Designing a helical minibinder against a Bacteroidota cupin domain-containing protein

How can a small helical protein hold a surface that is greasy in one place and charged in the next? That is the problem this site poses. Exposed loops offer nonpolar and aromatic side chains beside a lysine and an aspartate, while a nearby helix presents alanine, glutamate and glutamine. A binder has to cover the greasy parts, answer each charge with its opposite, and leave few polar groups without a partner. The target belongs to the cupins, a large family built on a β-barrel fold.

Structures and outcomes alike are computed, not measured: each reported effect rests on an interface score from a structure prediction model. Whether any of these designs binds in reality is unknown.

Target sequence: MHNKASIILGTNKKSVKTKNSEYVFHISSSDTGGEISLYEAIFNKIGKNKNLHYHKVLTETFTVLEGEFYFNLDKEKLILKKNDSIVIPPLIIHGFRAKVPNSKLLIGFTDSPNRDDFFIGLSQIVNGELILNKAEINQFYNKYDQYQINE

Starting binder, 92 residues: MKIEEAEKKLEKLFDKYLKEFLEIVEKYKNDKKKAKKKANELANKVLKAEIKIIKESGLNKEEAKEVFIRTGKMNDKFADLMAFVYKDEEEK

Structure prediction before any mutation:
């Protein structure tokens, strides 16, 4: 039973890095039992991959903190700019990529236990520290309520 | 009744696509690259059809979650079959 507020000071936040990205854990899933988590994604380069996917349970939110992002939302293509937000409920196919270098995106999740482990595992896969074939990568995504569309 | 109805529709969907998957494996047993391509196309088709079934069911969030729990074994079976198609990549 947790009866008090949690304080996560800016100097104590952890992050995971890849060659071209960083994910800063503003509110870790472990801080809230997975009810809410909040990550800042920093992309050094223009994104090339849409990464189309959907979720079955969680709701995902995005707010652009810096730069610009392309978003795909089912069949629509959007450009979101600084301070624009989008809320994505379950069963909505979506993807995003940085439109300009050094873009920052605040990513929120509800109902996503172990979301910290998702970003840790993703960075390990991208960094080549964990070598998985395509089916195993999809199994990894599915473990965290993420269902990839291969297009 | 909505939950059971949606569950049965998903069961029929997965049975149909399991049959199609086995046909792909047999037809392309000597062309692993093409077998993988066709299996990926099938996997995307299954995922989109699953979404359509649930969206058209009228289920609320908790009911949809229950259906996904009940049909999770069928999803696991599909994931295992996909892993089998990609197994040969490890043996190079």
């Amino acid at each position: 039973m947790h009866n008090k507020a949690s304080i996560i000071l800016g100097t104590n936040k952890k992050s995971v890095k890849t060659k071209n990205s960083e994910y800063v854990f503003h509110i870790s899933s472990s801080d809230t039992g997975g009810e809410i988590s909040l990550y800042e994604a920093i992309f050094n380069k223009i994104g090339k991959n849409k990464n189309l996917h959907y979720h079955k349970v969680l709701t995902e939110t995005f707010t652009v903190l810096e730069g610009e992002f392309y978003f795909n939302l089912d069949k629509e293509k959007l450009i979101l700019k600084k301070n624009d937000s989008i809320v994505i409920p379950p069963l909505i196919i979506h993807g995003f990529r940085a439109k300009v270098p050094n873009s920052k995106l605040l990513i929120g999740f509800t109902d996503s236990p172990n979301r910290d482990d998702f970003f840790i595992g993703l960075s390990q896969i991208v960094n080549g520290e964990l070598i998985l074939n395509k089916a195993e990568i999809n199994q990894f995504y599915n473990k965290y309520d993420q269902y990839q569309i291969n297009e | 009744m909505k939950i059971e109805e949606a569950e049965k529709k998903l069961e029929k969907l997965f049975d149909k696509y399991l049959k199609e998957f086995l046909e792909i494996v047999e037809k392309y047993k000597n062309d692993k690259k093409k077998a993988k391509k066709k299996a990926n196309e099938l996997a995307n088709k299954v995922l989109k059809a699953e979404i359509k079934i649930i969206k058209e069911s009228g289920l609320n969030k908790e009911e949809a979650k229950e259906v996904f729990i009940r049909t999770g074994k069928m999803n696991d079976k599909f994931a295992d079959l996909m892993a089998f198609v990609y197994k040969d990549e490890e043996e190079k």

In the starting model, two binder helices make the contacts. On helix 2, binder Leu47 and Ile51 cover target Tyr54, with Leu47 also reaching target Ile149 and Ile51 reaching target Leu91 and Ile93. Binder Ile54 lies against target Leu91, and binder Glu50 forms a salt bridge with target Lys56. On helix 3, binder Lys61 pairs with target Asp111, binder Phe68 covers target Lys56 and Leu91, and binder Tyr86 sits against target Lys134 and Ala135. Binder Glu90 hydrogen-bonds to target Asn133 but lies close to target Glu136, which carries the same charge. This design is the first current lead.

1. What happens when a small residue facing the target's helix grows? The variant is p.Ala83Leu, on binder helix 3, where Ala83 makes only slight contact with target Ala135 and Gln139. Prediction: a predicted gain, and the variant becomes the current lead. Leu83 now rests against target Ala135, Glu136 and Gln139, and binder Ala79 also meets Gln139. The likely reason is size, since a larger nonpolar side chain covers more of this surface.

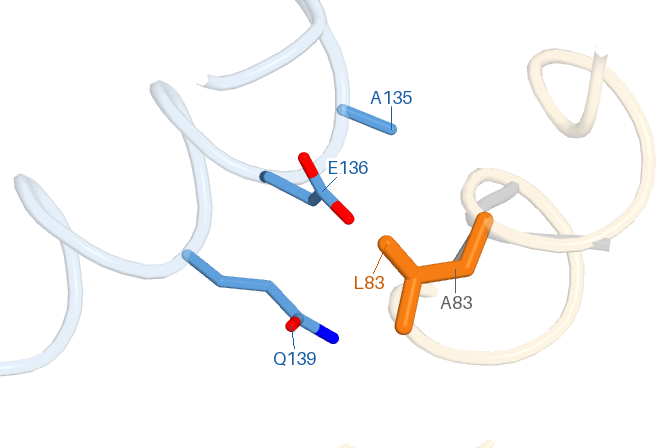
Close-up of p.Ala83Leu with target Ala135, Glu136 and Gln139; the old side chain is gray, the new one orange and the target's residues blue. Here and below, any dashes link polar atoms that lie close in one sampled model; the description keeps to bonds found in a majority of the models.

2. Can the binder trade polarity for grease, and grease for polarity, at three positions at once? The variant is p.Leu47Thr + p.Lys48Ile + p.Lys61Tyr. In the current lead, Leu47 covers target Tyr54 and Ile149, Lys48 lies along target Ile93 and Ile149, and Lys61 holds its salt bridge with target Asp111. Prediction: the model foresees a large predicted loss, so the current lead stays. It finds no dependable placement for this variant, which leaves no new contacts to read. Giving up the positive charge opposite Asp111 may contribute, but the three substitutions cannot be separated.

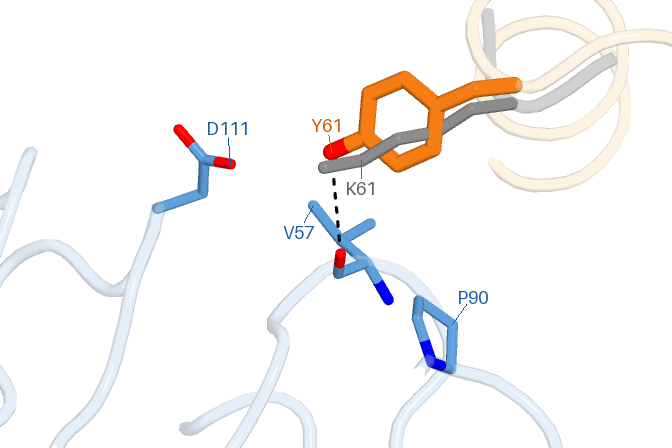
Close-up of p.Lys61Tyr with target Val57, Pro90 and Asp111.

3. How does the interface respond when a charge, a greasy contact and an aromatic ring are all replaced? The variant is p.Glu50Trp + p.Leu83Asn + p.Tyr86Lys. Glu50 pairs with target Lys56, Leu83 covers target Ala135, Glu136 and Gln139, and Tyr86 sits against target Asn133, Lys134 and Ala135. Prediction: a large predicted loss, with the current lead unchanged. Again no reliable pose emerges. One plausible factor is that Trp50 cannot answer the charge of Lys56, though the blame could lie with any of the three.

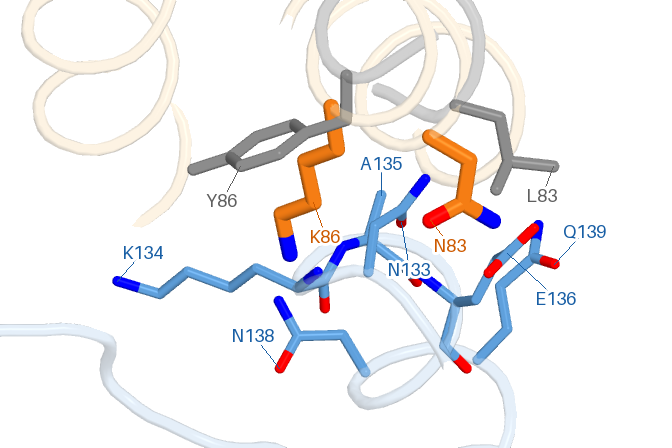
Close-up of p.Tyr86Lys and p.Leu83Asn, with the variant laid onto the earlier design's pose, and target Asn133, Lys134, Ala135, Glu136, Asn138 and Gln139.

4. Does the shape of the nonpolar side chain at position 83 matter? The variant is p.Leu83Ile, and Leu83 touches target Ala135, Glu136 and Gln139. Prediction: essentially no predicted change, so Leu83 is kept. Ile83 meets the same three target residues. The two side chains are alike in size and greasiness, which probably explains the tie.

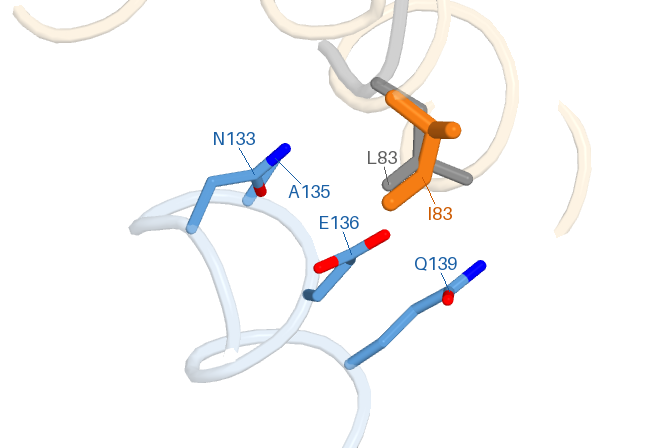
Close-up of p.Leu83Ile with target Asn133, Ala135, Glu136 and Gln139.

5. What if the charge facing the target's lysine is reversed? The variant is p.Glu50Arg, in the middle of binder helix 2, where Glu50 forms the salt bridge with target Lys56. Prediction: this single substitution brings a large predicted loss and is not carried forward. The model no longer places the binder with confidence. The inferred cause is charge: arginine and lysine are both positive, so an attraction becomes a repulsion.

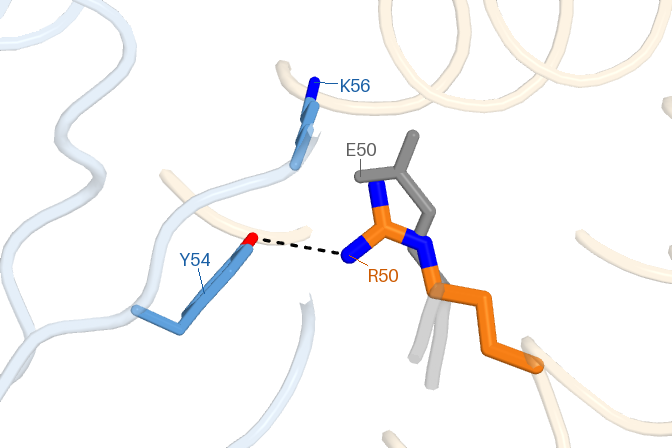
Close-up of p.Glu50Arg with target Tyr54 and Lys56.

6. Can an acid stand in the greasy middle of helix 2 while two positions on helix 3 change as well? The variant is p.Ile51Glu + p.Asn75Gln + p.Leu83Met. Ile51 covers target Tyr54, Leu91 and Ile93, Asn75 only grazes target Lys56, and Leu83 rests on target Ala135, Glu136 and Gln139. Prediction: a predicted loss, and a large one; the current lead stands. No trustworthy pose is available. A charged side chain among nonpolar neighbors is a reasonable suspect, but this variant alone does not isolate it.

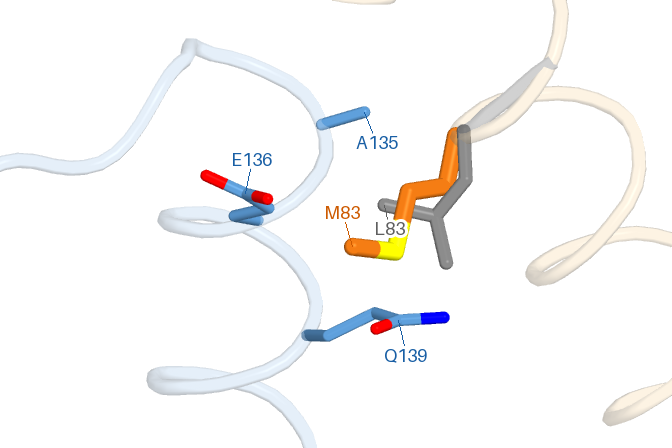
Close-up of p.Leu83Met, with the variant laid onto the earlier design's pose, and target Ala135, Glu136 and Gln139.

7. Is leucine replaceable by its isomer at position 47? The variant is p.Leu47Ile, on helix 2, where Leu47 lies against target Tyr54 and Ile149. Prediction: large predicted loss, and Leu47 is retained. Ile47 still meets both target residues, while neighboring Lys48 no longer reaches target Ile93. These contacts do not account for so large a drop, so the cause stays open.

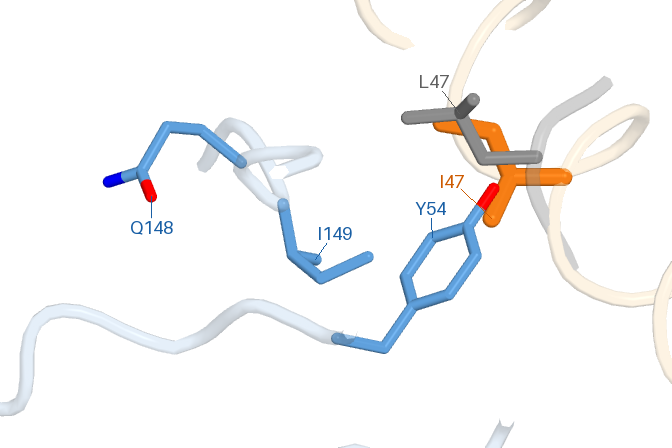
Close-up of p.Leu47Ile with target Tyr54, Gln148 and Ile149.

8. Would a big aromatic ring cover more of the target near the end of helix 2? The variant is p.Ile54Trp, and Ile54 sits against target Leu91. Prediction: the substitution carries a large predicted loss and is dropped. The model gives no dependable position for Trp54. Its bulk is the likeliest problem, as an inference, because tryptophan is much larger than isoleucine.

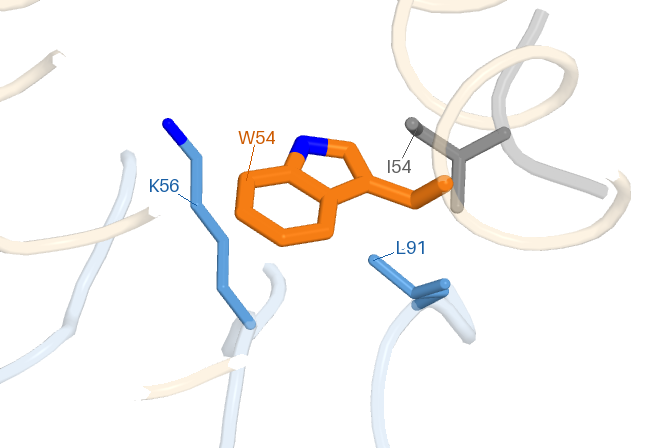
Close-up of p.Ile54Trp with target Lys56 and Leu91.

9. What does removing a negative charge do near the end of helix 3? The variant is p.Glu90Asn. In the current lead Glu90 has no steady contact with the target, although target Glu136 is in the neighborhood. Prediction: a predicted gain, which makes this variant the current lead. Asn90 hydrogen-bonds to target Asn133 and Glu136, and binder Glu89 now touches Asn133. Probably a neutral, polar side chain suits an acidic neighbor better than a second acid does.

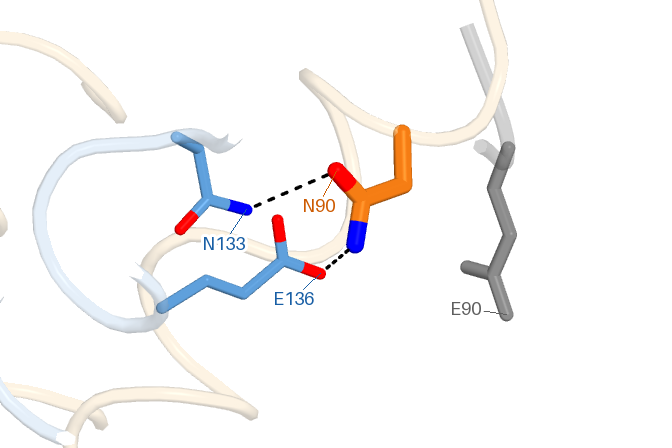
Close-up of p.Glu90Asn, with the old binder laid onto the new pose, and target Asn133 and Glu136.

10. Can two arginines and a smaller greasy residue serve this surface? The variant is p.Leu47Val + p.Lys48Arg + p.Tyr86Arg. Leu47 covers target Tyr54 and Ile149, Lys48 lies along target Ile93 and Ile149, and Tyr86 contacts target Asn133, Lys134 and Ala135 while its backbone hydrogen-bonds to Asn133. Prediction: the outcome is a large predicted loss, and the current lead remains. Val47 keeps both of its contacts, and Arg48 keeps Ile93 and adds a salt bridge with target Glu151. Arg86, however, has only faint contact with target Lys134 and Asn150, and Leu83 loses Glu136 and Gln139. The weakened contacts on helix 3 may matter most, but no single substitution can be blamed.

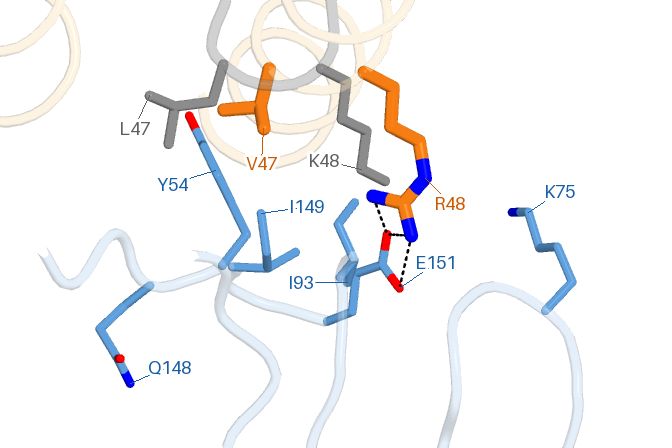
Close-up of p.Lys48Arg and p.Leu47Val with target Tyr54, Lys75, Ile93, Gln148, Ile149 and Glu151.

11. What if position 47 gains a polar ring, position 54 shrinks and position 83 takes a charge? The variant is p.Leu47His + p.Ile54Val + p.Leu83Lys. Leu47 covers target Tyr54 and Ile149, Ile54 sits against target Leu91, and Leu83 touches target Ala135, Glu136 and Gln139. Prediction: together they give a predicted gain, and all three are carried forward in the new current lead. His47 hydrogen-bonds to Tyr54 and also covers Tyr147 and Ile149. Val54 keeps Leu91, while Lys83 keeps its three neighbors and adds a hydrogen bond to Gln139, as does binder Asp80. The added hydrogen bonds are a plausible source of the gain, which belongs to the set as a whole.

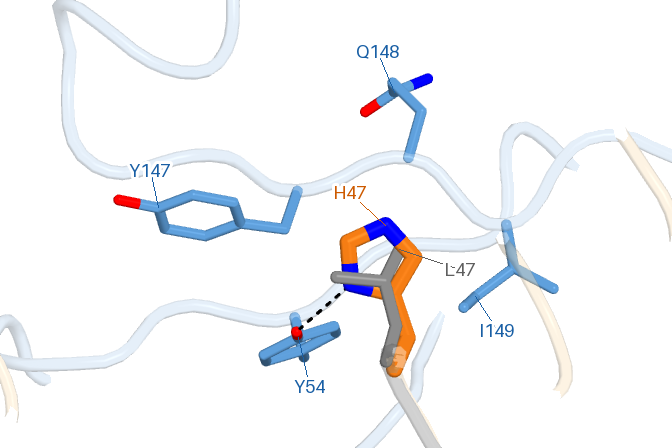
Close-up of p.Leu47His with target Tyr54, Tyr147, Gln148 and Ile149.

12. Is it enough for position 47 to be aromatic? The variant is p.His47Phe, and His47 hydrogen-bonds to target Tyr54 while covering Tyr54, Tyr147 and Ile149. Prediction: no gain here but a large predicted loss, so His47 stays. Phe47 still lies on Tyr54 and Ile149, and binder Asn40 and Asn44 pick up target Asn150, yet Tyr147 and the hydrogen bond are gone. The inference is that a ring unable to hydrogen-bond does not replace histidine here.

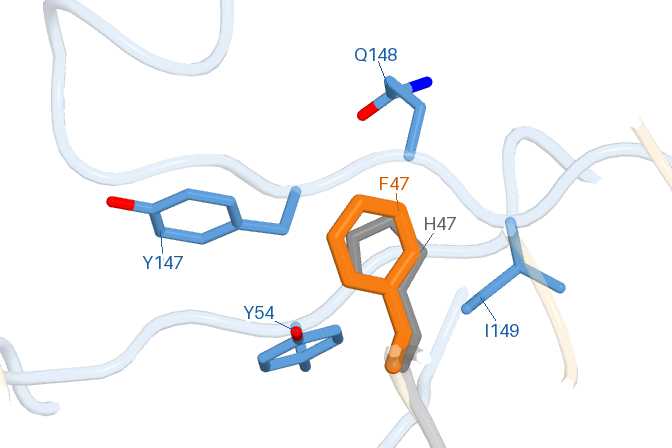
Close-up of p.His47Phe with target Tyr54, Tyr147, Gln148 and Ile149.

13. Does the current lead need the charge at position 83? The variant is p.Lys83Leu, where Lys83 touches target Ala135, Glu136 and Gln139 and hydrogen-bonds to Gln139. Prediction: no real predicted change, and Lys83 is kept. Leu83 covers the same three residues but loses its hydrogen bond, as does Asp80, while binder Asn44 gains contact with target Asn150. Shared coverage of the target's helix probably outweighs the difference in polarity.

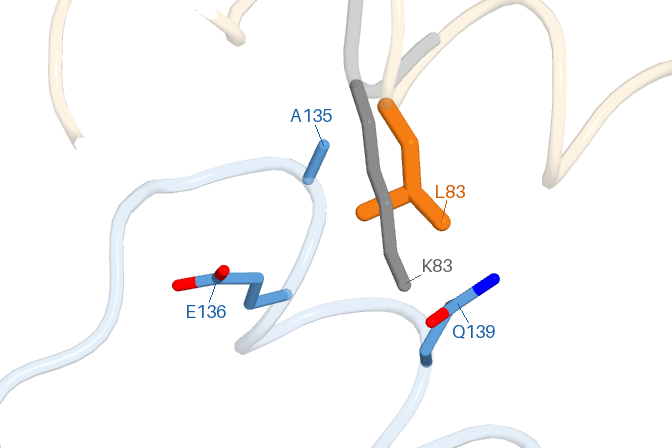
Close-up of p.Lys83Leu with target Ala135, Glu136 and Gln139.

14. Can a flexible, charged side chain take the place of histidine? The variant is p.His47Lys, replacing the residue that hydrogen-bonds to target Tyr54 and covers Tyr54, Tyr147 and Ile149. Prediction: the two come out about level, with no clear predicted gain or loss, and His47 remains. Lys47 covers Tyr54 and Ile149 and hydrogen-bonds to the backbone of target Gln148, and binder Asn40 hydrogen-bonds to the backbone of Asn150. One polar contact seems to stand in for another.

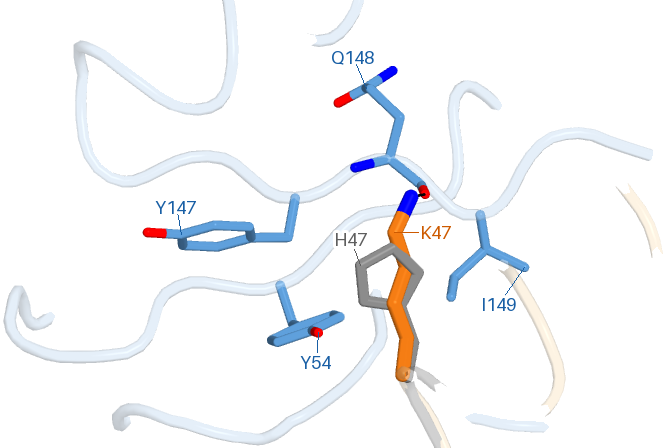
Close-up of p.His47Lys with target Tyr54, Tyr147, Gln148 and Ile149.

15. Does a small polar residue improve on alanine at position 79? The variant is p.Ala79Thr, on helix 3, where Ala79 sits against target Gln139. Prediction: hardly any predicted change, so Ala79 is kept. Thr79 makes only light contact with Gln139 and Asn142, while binder Asn40 gains target Asn150. Such small shifts in contact fit a flat result.

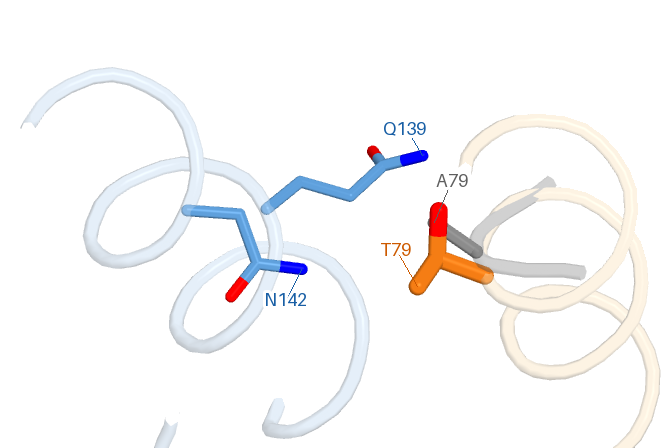
Close-up of p.Ala79Thr with target Gln139 and Asn142.

16. Can a neutral polar side chain replace the isoleucine at the center of helix 2? The variant is p.Ile51Gln, and Ile51 covers target Tyr54, Leu91 and Ile93. Prediction: a large predicted loss, leaving the current lead in place. Gln51 still touches Tyr54 and Ile93 and hydrogen-bonds to the backbone of Leu91, but it no longer covers that residue's side chain. Most likely a polar group is poorly suited to such nonpolar surroundings, and the new hydrogen bond does not make up for it.

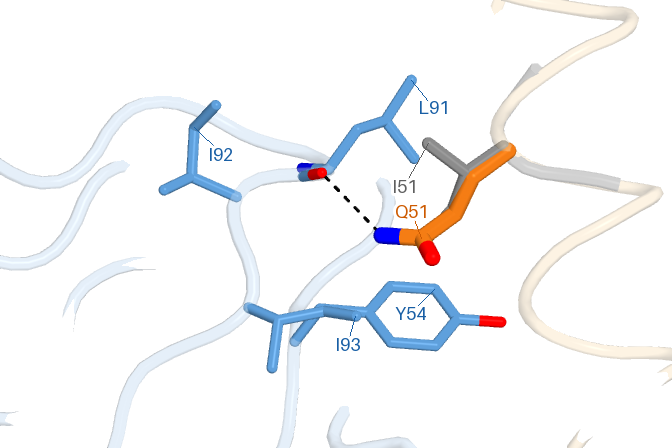
Close-up of p.Ile51Gln with target Tyr54, Leu91, Ile92 and Ile93.

The overall best is the lead set in paragraph 11, which differs from the start by p.Leu47His + p.Ile54Val + p.Ala83Lys + p.Glu90Asn. It shows a large predicted gain over the starting design, and its modelled interface is confident.

Final binder: MKIEEAEKKLEKLFDKYLKEFLEIVEKYKNDKKKAKKKANELANKVHKAEIKIVKESGLNKEEAKEVFIRTGKMNDKFADLMKFVYKDENEK

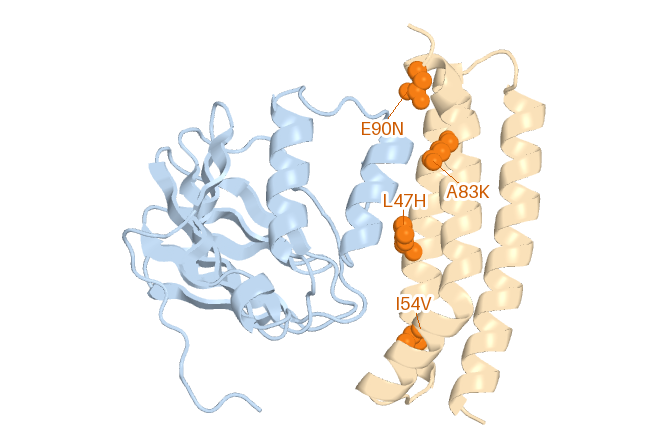
The whole final complex, with the target pale blue, the binder pale orange, and the side chains that differ from the start as orange spheres.

What does this target want from a binder? The predictions favor a greasy center on helix 2. Position 51 calls for isoleucine against target Tyr54, Leu91 and Ile93, and glutamine there costs much. Position 54 accepts isoleucine or valine beside Leu91, but not tryptophan. Position 50 needs a negative charge facing target Lys56, and arginine is to be avoided.

Position 47 is selective. Histidine and lysine score alike, and leucine serves in the earlier leads, whereas isoleucine in that earlier setting and phenylalanine in the later one are strongly disfavored. On helix 3, position 83 favors a side chain long enough to cover target Ala135, Glu136 and Gln139: leucine outranks alanine, and isoleucine and lysine each match leucine. Position 90 favors neutral asparagine over glutamate near Glu136, and position 79 tolerates alanine or threonine.

Some lessons stay tentative. Keeping Lys61 opposite target Asp111 and Tyr86 beside Asn133, Lys134 and Ala135 looks prudent, but their replacements are tried only alongside other substitutions. Binder Asn44, Lys55, Lys65 and Phe68 also contact the target in the final model, and since none of them is varied, their importance is untested even by prediction.